# A helical minibinder against a bacterial DUF3301 domain-containing protein

Target, a bacterial DUF3301 domain-containing protein: MNPTEGLLLAGLAGLGVFWWDGLQKRELALQAARRVCEQAGVQFLDDTVALRKMALRRDPDMRARVYREYSFEYSSVGDDRQAGRVYLLGNKLLSADLLS

Starting binder, 93 residues in four helices: HHEEERLIKQSKILADILDISEDAFPPGSDLARKIREISDDLRAALRSGDIEKLAKVLRAAIDRYIQLLKENLDDPKAAPGVAFYEAAKKLLQ

The two are predicted to dock like this:
Amino acid sequence: MNPTEGLLLAGLAGLGVFWWDGLQKRELALQAARRVCEQAGVQFLDDTVALRKMALRRDPDMRARVYREYSFEYSSVGDDRQAGRVYLLGNKLLSADLLS
Amino acid sequence: HHEEERLIKQSKILADILDISEDAFPPGSDLARKIREISDDLRAALRSGDIEKLAKVLRAAIDRYIQLLKENLDDPKAAPGVAFYEAAKKLLQ
């Protein structure tokens, strides 16, 4: 197997890991959004978590990490829709914010 | 000379893939640690400037990564990685 084919196969294996990890990262964002809404006394709107931005970042050790920014919506008075954001860097929750 | 440049580029790409893959697993886990070791070995070979060594380490890194995932199929993220690998290998046959 030549090096180019080997890299392609490793890349696709990594894509599989990355794809499933993305689903888990969305779950992390959902839990963070639910928690911040609970703490603020507002209603988190299910099925509103969506990936808004993804970028490659490098940490101080020059290692590649995937930055993810999610949007979500919540309701403060029952019939409104307000925006929120969750920011992840790899496994780390950077912040979860209510944008009112 | 084009092949040397390609090998260096491929090695840098794989190192980034490995770093991203490491980050998919719990920090400090055995799987994350072993993926990081592969990435570190590859980056050390890149710094060495020895093209023949780099070619050998790149090939070994690919094999080590795939084998590591196959050894950890009970992990919910390693299994999809192996599935993508197997599907791609079948398509390239």
């Amino acid at each position: 197997m030549n090096p180019t084919e080997g890299l392609l196969l490793a890349g696709l294996a990594g894509l599989g890991v990355f794809w499933w990890d993305g689903l888990q990262k969305r779950e992390l964002a959902l839990q963070a959004a639910r928690r911040v809404c609970e703490q603020a006394g507002v209603q988190f709107l299910d099925d509103t978590v969506a990936l808004r931005k993804m970028a490659l970042r490098r940490d101080p050790d020059m290692r590649a990490r995937v930055y993810r920014e999610y949007s979500f919506e919540y309701s403060s008075v029952g019939d409104d829709r307000q925006a929120g954001r969750v920011y992840l860097l790899g496994n780390k929750l950077l912040s979860a914010d209510l944008l009112s | 000379h084009h092949e040397e440049e390609r090998l260096i580029k491929q090695s840098k790409i794989l190192a980034d893939i490995l770093d991203i893959s490491e980050d998919a697993f719990p920090p400090g886990s055995d799987l994350a640690r072993k993926i990081r070791e592969i990435s570190d070995d590859l980056r050390a070979a890149l710094r060495s400037g020895d093209i023949e060594k780099l070619a050998k380490v790149l090939r070994a890194a690919i094999d080590r990564y795939i084998q590591l995932l196959k050894e950890n199929l009970d992990d919910p993220k390693a299994a999809p990685g192996v599935a993508f690998y197997e599907a791609a290998k079948k398509l390239l046959q």

The site had two parts. One was the target's N-terminal helix, a largely hydrophobic stretch where L7, L9, L12 and V17 stood among glycines and alanines. The other was a patch of target strands and loops, with R58, R63 and R65 around A64 and N91 nearby. Binder helices 1, 3 and 4 lay against the target helix, while acidic residues on helices 1 and 2 met the arginines.

Every structure here was predicted, and every effect on binding was computed from those models rather than measured. Each candidate was built from the best design so far, called the reference, and compared with it. Residues belong to the binder unless identified as the target's.

## Helices 1 and 3 near the target's N-terminus

With I13L in helix 1, predicted binding came out about equal to that of the starting design. I13 had no consistent contact in the starting model, and the leucine only grazed target L7. Farther away, the backbone hydrogen bond from P76 to target W20 disappeared. Exchanging two hydrophobic side chains of the same size at the edge of a contact probably changed little, and the reference kept its isoleucine.

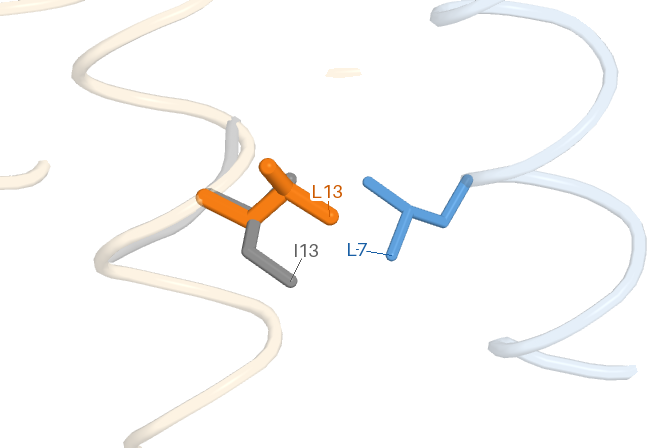
I13L beside target L7, with the old side chain in gray, the new one in orange and the target in blue. These views use one predicted model apiece and draw its polar contacts as dashes; the description keeps to bonds found in a majority of the models.

Introducing Q10R + I66R, in helices 1 and 3, lowered the predicted affinity. Q10 had hydrogen-bonded to target T4 and rested against target L7, whereas R10 merely brushed target P3 and L7. I66 had been in light contact with target L9, A10 and A13, and R66 found no regular partner. D19 also lost its hold on target A64. Arginine may have been a poor match for these uncharged surfaces, although the cost could not be divided between the two substitutions. Neither was kept.

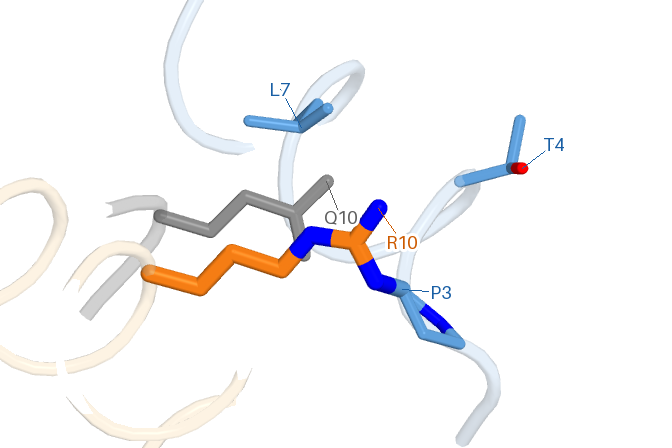
Q10R with target P3, T4 and L7.

Adding L58Y to helix 3 was predicted to make binding tighter. The leucine had made no lasting contact, but the tyrosine lay against target P3 and hydrogen-bonded to its backbone. An aromatic ring is a good partner for proline, and the extra reach and hydroxyl probably let this position engage the start of the target helix. Elsewhere, I17 settled onto target G11 and D23 gained hydrogen bonds to target K25 and N91, while D19 and Y65 gave up contacts with target A64 and G14, respectively. This candidate became the reference.

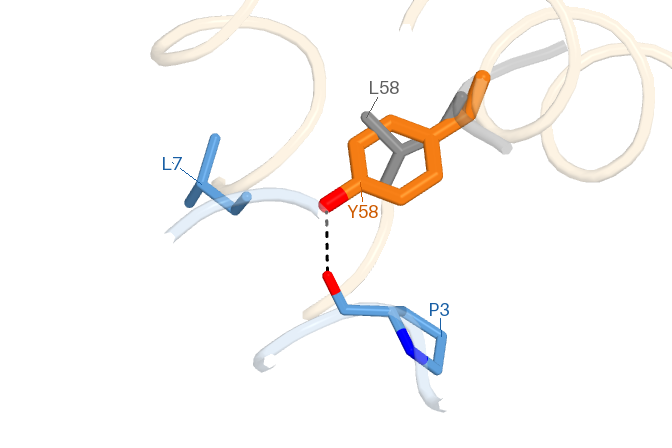
L58Y with target P3 and L7.

## Along the middle of the target helix

With S21F in helix 1, modelled binding came out weaker than for the reference. The serine had just reached target V17. The phenylalanine covered target G14, but I17, a turn away, lost its packing against target G11. The bulky ring may have wedged apart two closely approaching helices, gaining a contact at its neighbour's expense. S21 stayed.

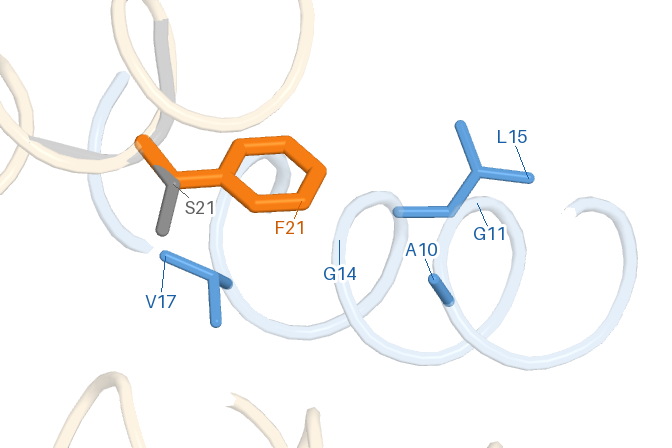
S21F with target A10, G11, G14, L15 and V17.

Introducing I17H + S39Y, in helices 1 and 2, sharply lowered the computed affinity. H17 kept the isoleucine's contact with target G11, added target G14 and hydrogen-bonded to the backbone of target A10. Y39 leaned on target R63, which the serine had scarcely reached. Around them, E22 switched its salt bridge from target R65 to R63, and D19 and D23 lost backbone hydrogen bonds to target R65 and K25. The contacts did not readily explain so large a drop. Burying a polar imidazole or disturbing the arginine patch could each have contributed, and the pair was discarded.

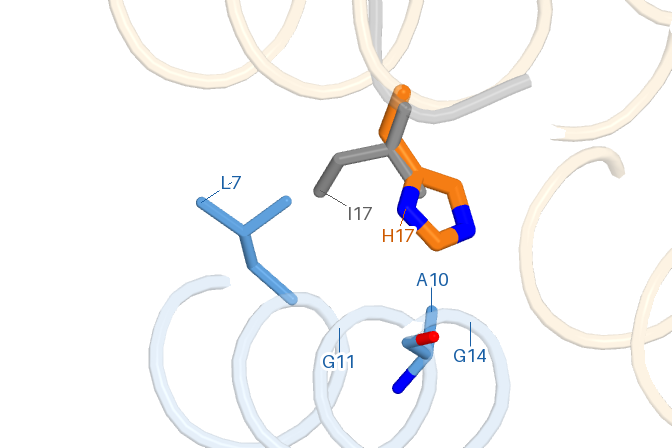
I17H with target L7, A10, G11 and G14.

Adding P80A to helix 4 made no appreciable difference to predicted binding. The proline had touched target G16 and W20, and the alanine retained only G16. P76 picked up packing against target W20 and S39 formed a hydrogen bond to target R63, while D23 lost hydrogen bonds to target K25 and N91. Gains and losses apparently balanced, and the reference was unchanged.

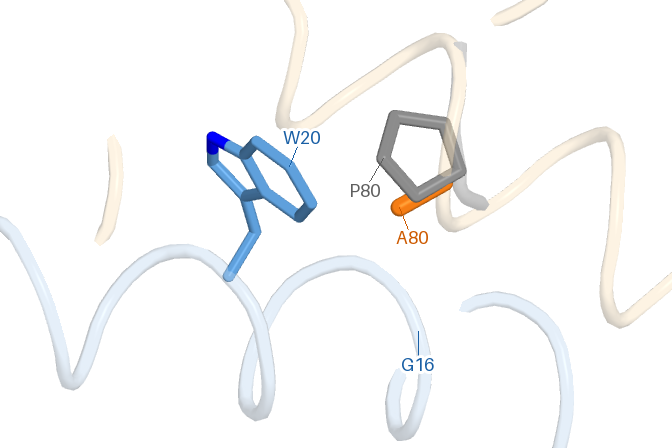
P80A with target G16 and W20.

## The tip of the target helix and the strand patch

With Q10K in helix 1, predicted binding came out stronger than for the reference. The lysine preserved the glutamine's hydrogen bond to target T4 and its contact with target L7, and added packing against target P3 and T4. P80 slipped off target W20. Lysine's flexible methylene chain probably covered this surface while leaving its amine free to donate the hydrogen bond. Charge alone seemed an unlikely explanation, since arginine had made only glancing contacts here. Q10K was carried forward with L58Y.

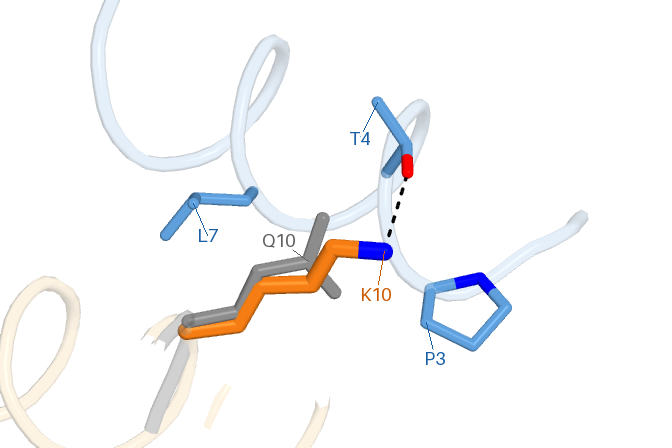
Q10K with target P3, T4 and L7.

Introducing I20K + K89L, in helices 1 and 4, greatly lowered the expected affinity. In the reference, I20 had sat against target A64 and K89 against target L9. The candidate could not be placed reliably on the target, so its contacts could not be interpreted. A lysine at position 20 would have put positive charge on a hydrophobic spot flanked by target arginines, a plausible liability that the pair did not isolate. Both substitutions were dropped.

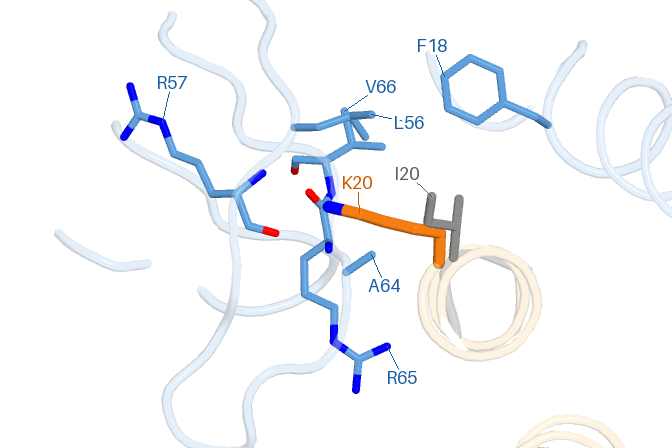
I20K, with the variant laid onto the earlier design's pose, among target F18, L56, R57, A64, R65 and V66.

Adding F25L + R43Q was predicted to make binding much weaker. F25, in the loop after helix 1, had packed against target V17 and made a backbone hydrogen bond to target N91. The leucine kept only a faint contact with the latter, and L69 also lost target V17. In helix 2, Q43 removed a positive charge from beside target R58 and R63 and only skimmed R63. That should have eased repulsion, so looser packing around target V17 seemed the likelier cause, though neither substitution was tested alone. The reference stood.

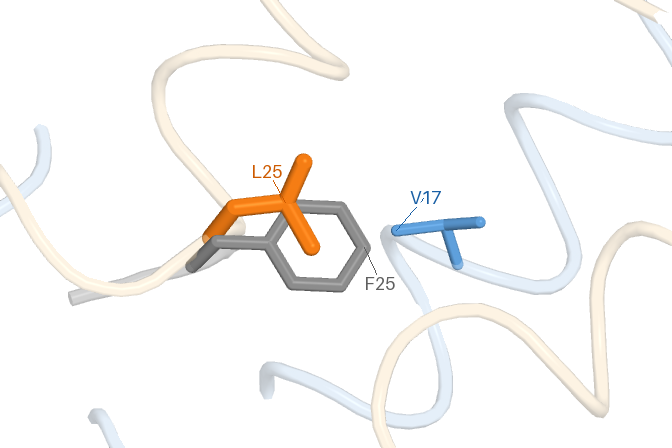
F25L with target V17.

## Helices 3 and 4 around target G6 and L9

With I62K + Y65R in helix 3, computed binding came out far weaker than for the reference. I62 had rested on target G6, and Y65 had lightly touched target A10, A13, G14 and V17. Neither replacement held a stable contact. The binder shifted on the target, and K10 lost its grip on target T4 and L7. This face of the target helix offered no acidic partner, so the new charges probably could not repay the cost of shedding water. The pair was not retained.

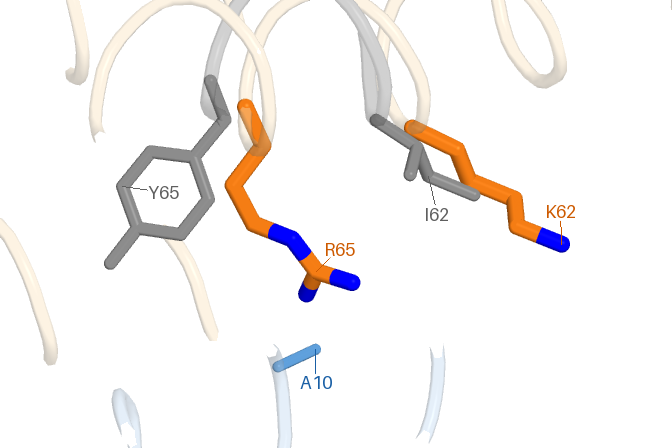
Y65R and I62K near target A10, with the old binder laid onto the new pose.

Introducing K89L alone into helix 4 markedly lowered the predicted affinity. The lysine had lain against target L9, whereas the leucine only grazed target M1 and L9. P80 regained target W20, but that did not compensate. Leucine might look the natural partner for another leucine, yet its shorter, branched side chain apparently lacked the reach. This substitution could therefore have accounted for much of the loss with I20K + K89L, and it was again left out.

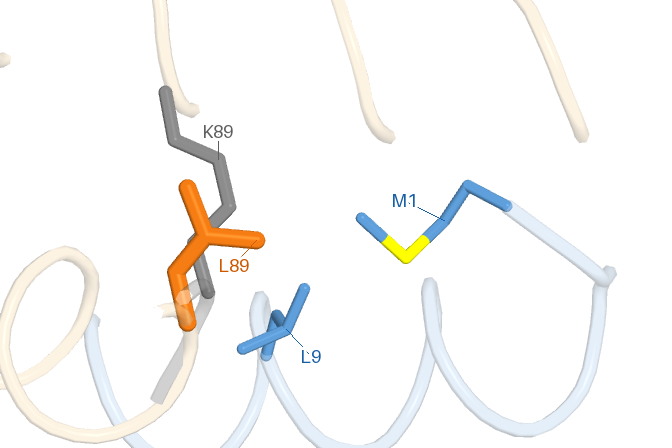
K89L with target M1 and L9.

Adding S11A + K89R was expected from the model to make binding tighter. Position 11, in helix 1, had no persistent target contact as either serine or alanine. R89 packed against target L9 as the lysine had, and K77 lost its packing against target Q24, so the contacts left the gain unexplained. Alanine may have stabilised its helix, and arginine preserved a long side chain at position 89, but neither could be credited separately. Both joined Q10K and L58Y in the reference.

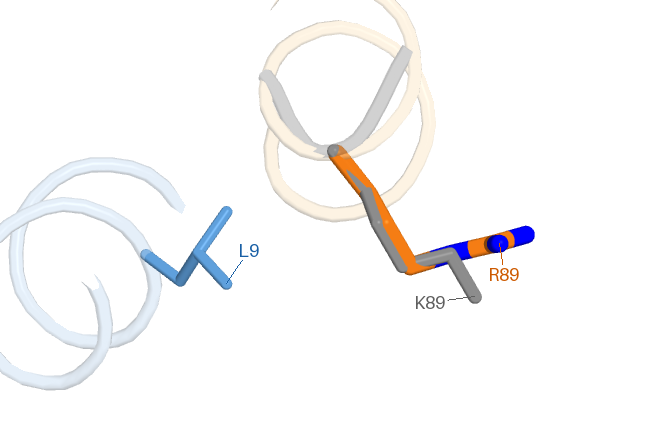
K89R with target L9.

With L92Y near the end of helix 4, modelled binding came out much weaker than for the reference. The leucine had fitted against target E5 and L9. The tyrosine lost target L9 and made only marginal contact with target E5 and L8. Across the interface, I17 left target G11 and D23 lost its salt bridge to target R65. The larger, flat ring probably could not occupy the leucine's place, and it was not adopted.

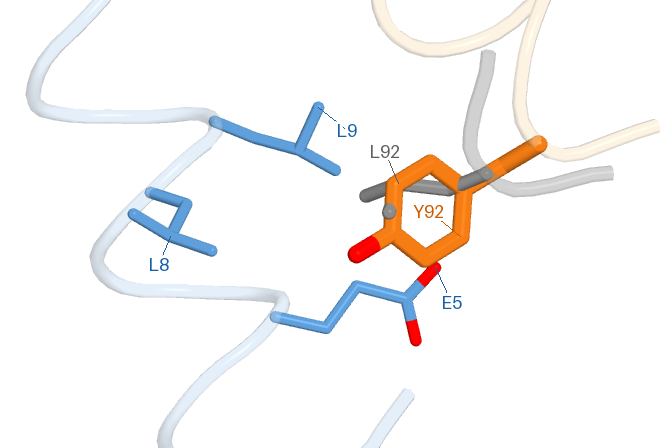
L92Y with target E5, L8 and L9.

Introducing L92A steeply lowered the computed affinity. Of the leucine's partners, the alanine just reached target E5 and missed target L9 altogether. New packing by A24 and K77 around target W20 and D21 did not make up for it. Together with the tyrosine result, this suggested that the position needed a hydrophobic side chain of about leucine's size and shape. L92 remained.

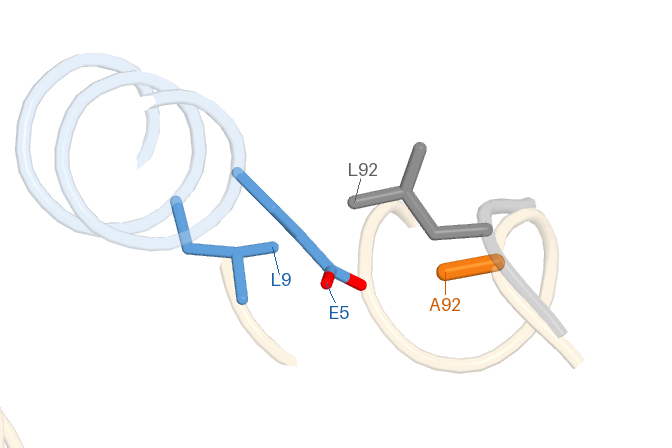
L92A with target E5 and L9.

## Helix 1 against target L7 and G11

Adding I17R to helix 1 was predicted to make binding far weaker. The isoleucine had nestled against target G11, which the arginine hardly touched, and D23 lost its hydrogen bond to the backbone of target N91. Glycine leaves a shallow hollow on a helix, and a compact nonpolar side chain probably filled it better than a long charged one. That reading was also compatible with the earlier candidate carrying histidine here. I17 was kept.

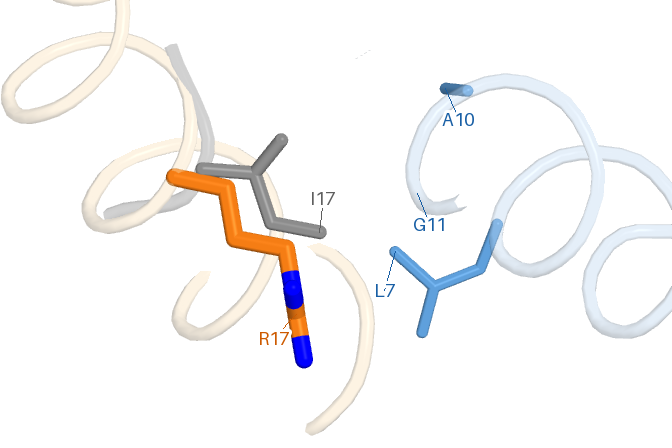
I17R with target L7, A10 and G11.

With K10F + P80A, predicted binding came out weaker than for the reference. The phenylalanine covered target P3, T4 and L7 as the lysine had, but could not supply the hydrogen bond to target T4. A80 kept the proline's contact with target G16 and added target W20, while I17 lost target G11 and D23 lost hydrogen bonds to target K25 and N91. Because P80A alone had been roughly neutral in an earlier reference, K10F and its missing hydrogen bond were the more likely cause. Neither substitution was carried forward.

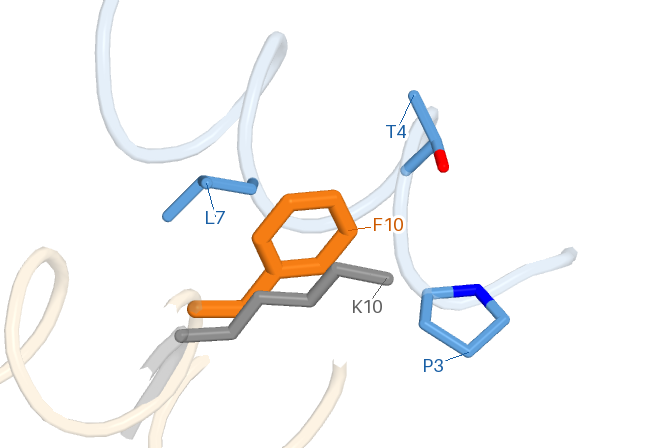
K10F with target P3, T4 and L7.

## The whole interface

The best design carried Q10K + S11A + L58Y + K89R. It was predicted to bind far better than the starting binder, and its interface was modelled with confidence.

Final binder: HHEEERLIKKAKILADILDISEDAFPPGSDLARKIREISDDLRAALRSGDIEKLAKVYRAAIDRYIQLLKENLDDPKAAPGVAFYEAARKLLQ

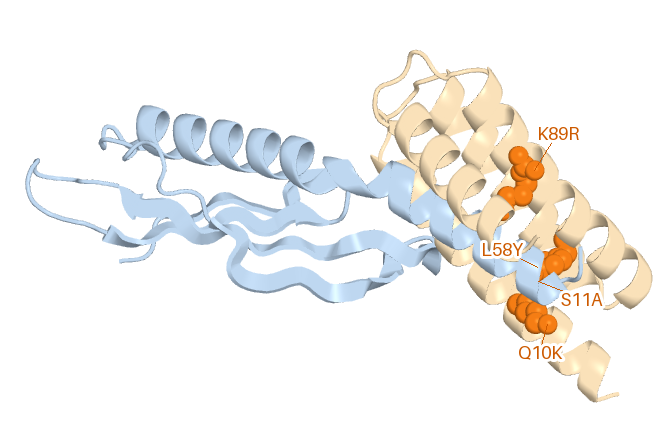
The whole final complex, with the target in pale blue, the binder in pale orange and the side chains that differ from the start as orange spheres.

At the start of the target helix, the predictions favored side chains that could both pack and hydrogen-bond: lysine at binder position 10 for target T4, and tyrosine at 58 for target P3. Farther along they favored well-fitted nonpolar groups, most clearly I17 against target G11 and L92 against target L9, with a long lysine or arginine at 89. Paired substitutions gave more tentative support to I20, F25, I62 and Y65. F84 lay across the middle of the target helix, and D16, D19, E22, D23 and D40 formed salt bridges with the target's arginines, although none of these was varied.

The predictions argued against new positive charges facing the nonpolar middle of the target helix, a bulky ring at 21, leucine at 89, and a much larger or smaller residue at 92. Overall, they favored a binder that matched the shape of the hydrophobic helix, kept hydrogen-bond donors at its tip and presented acidic side chains to the arginine patch.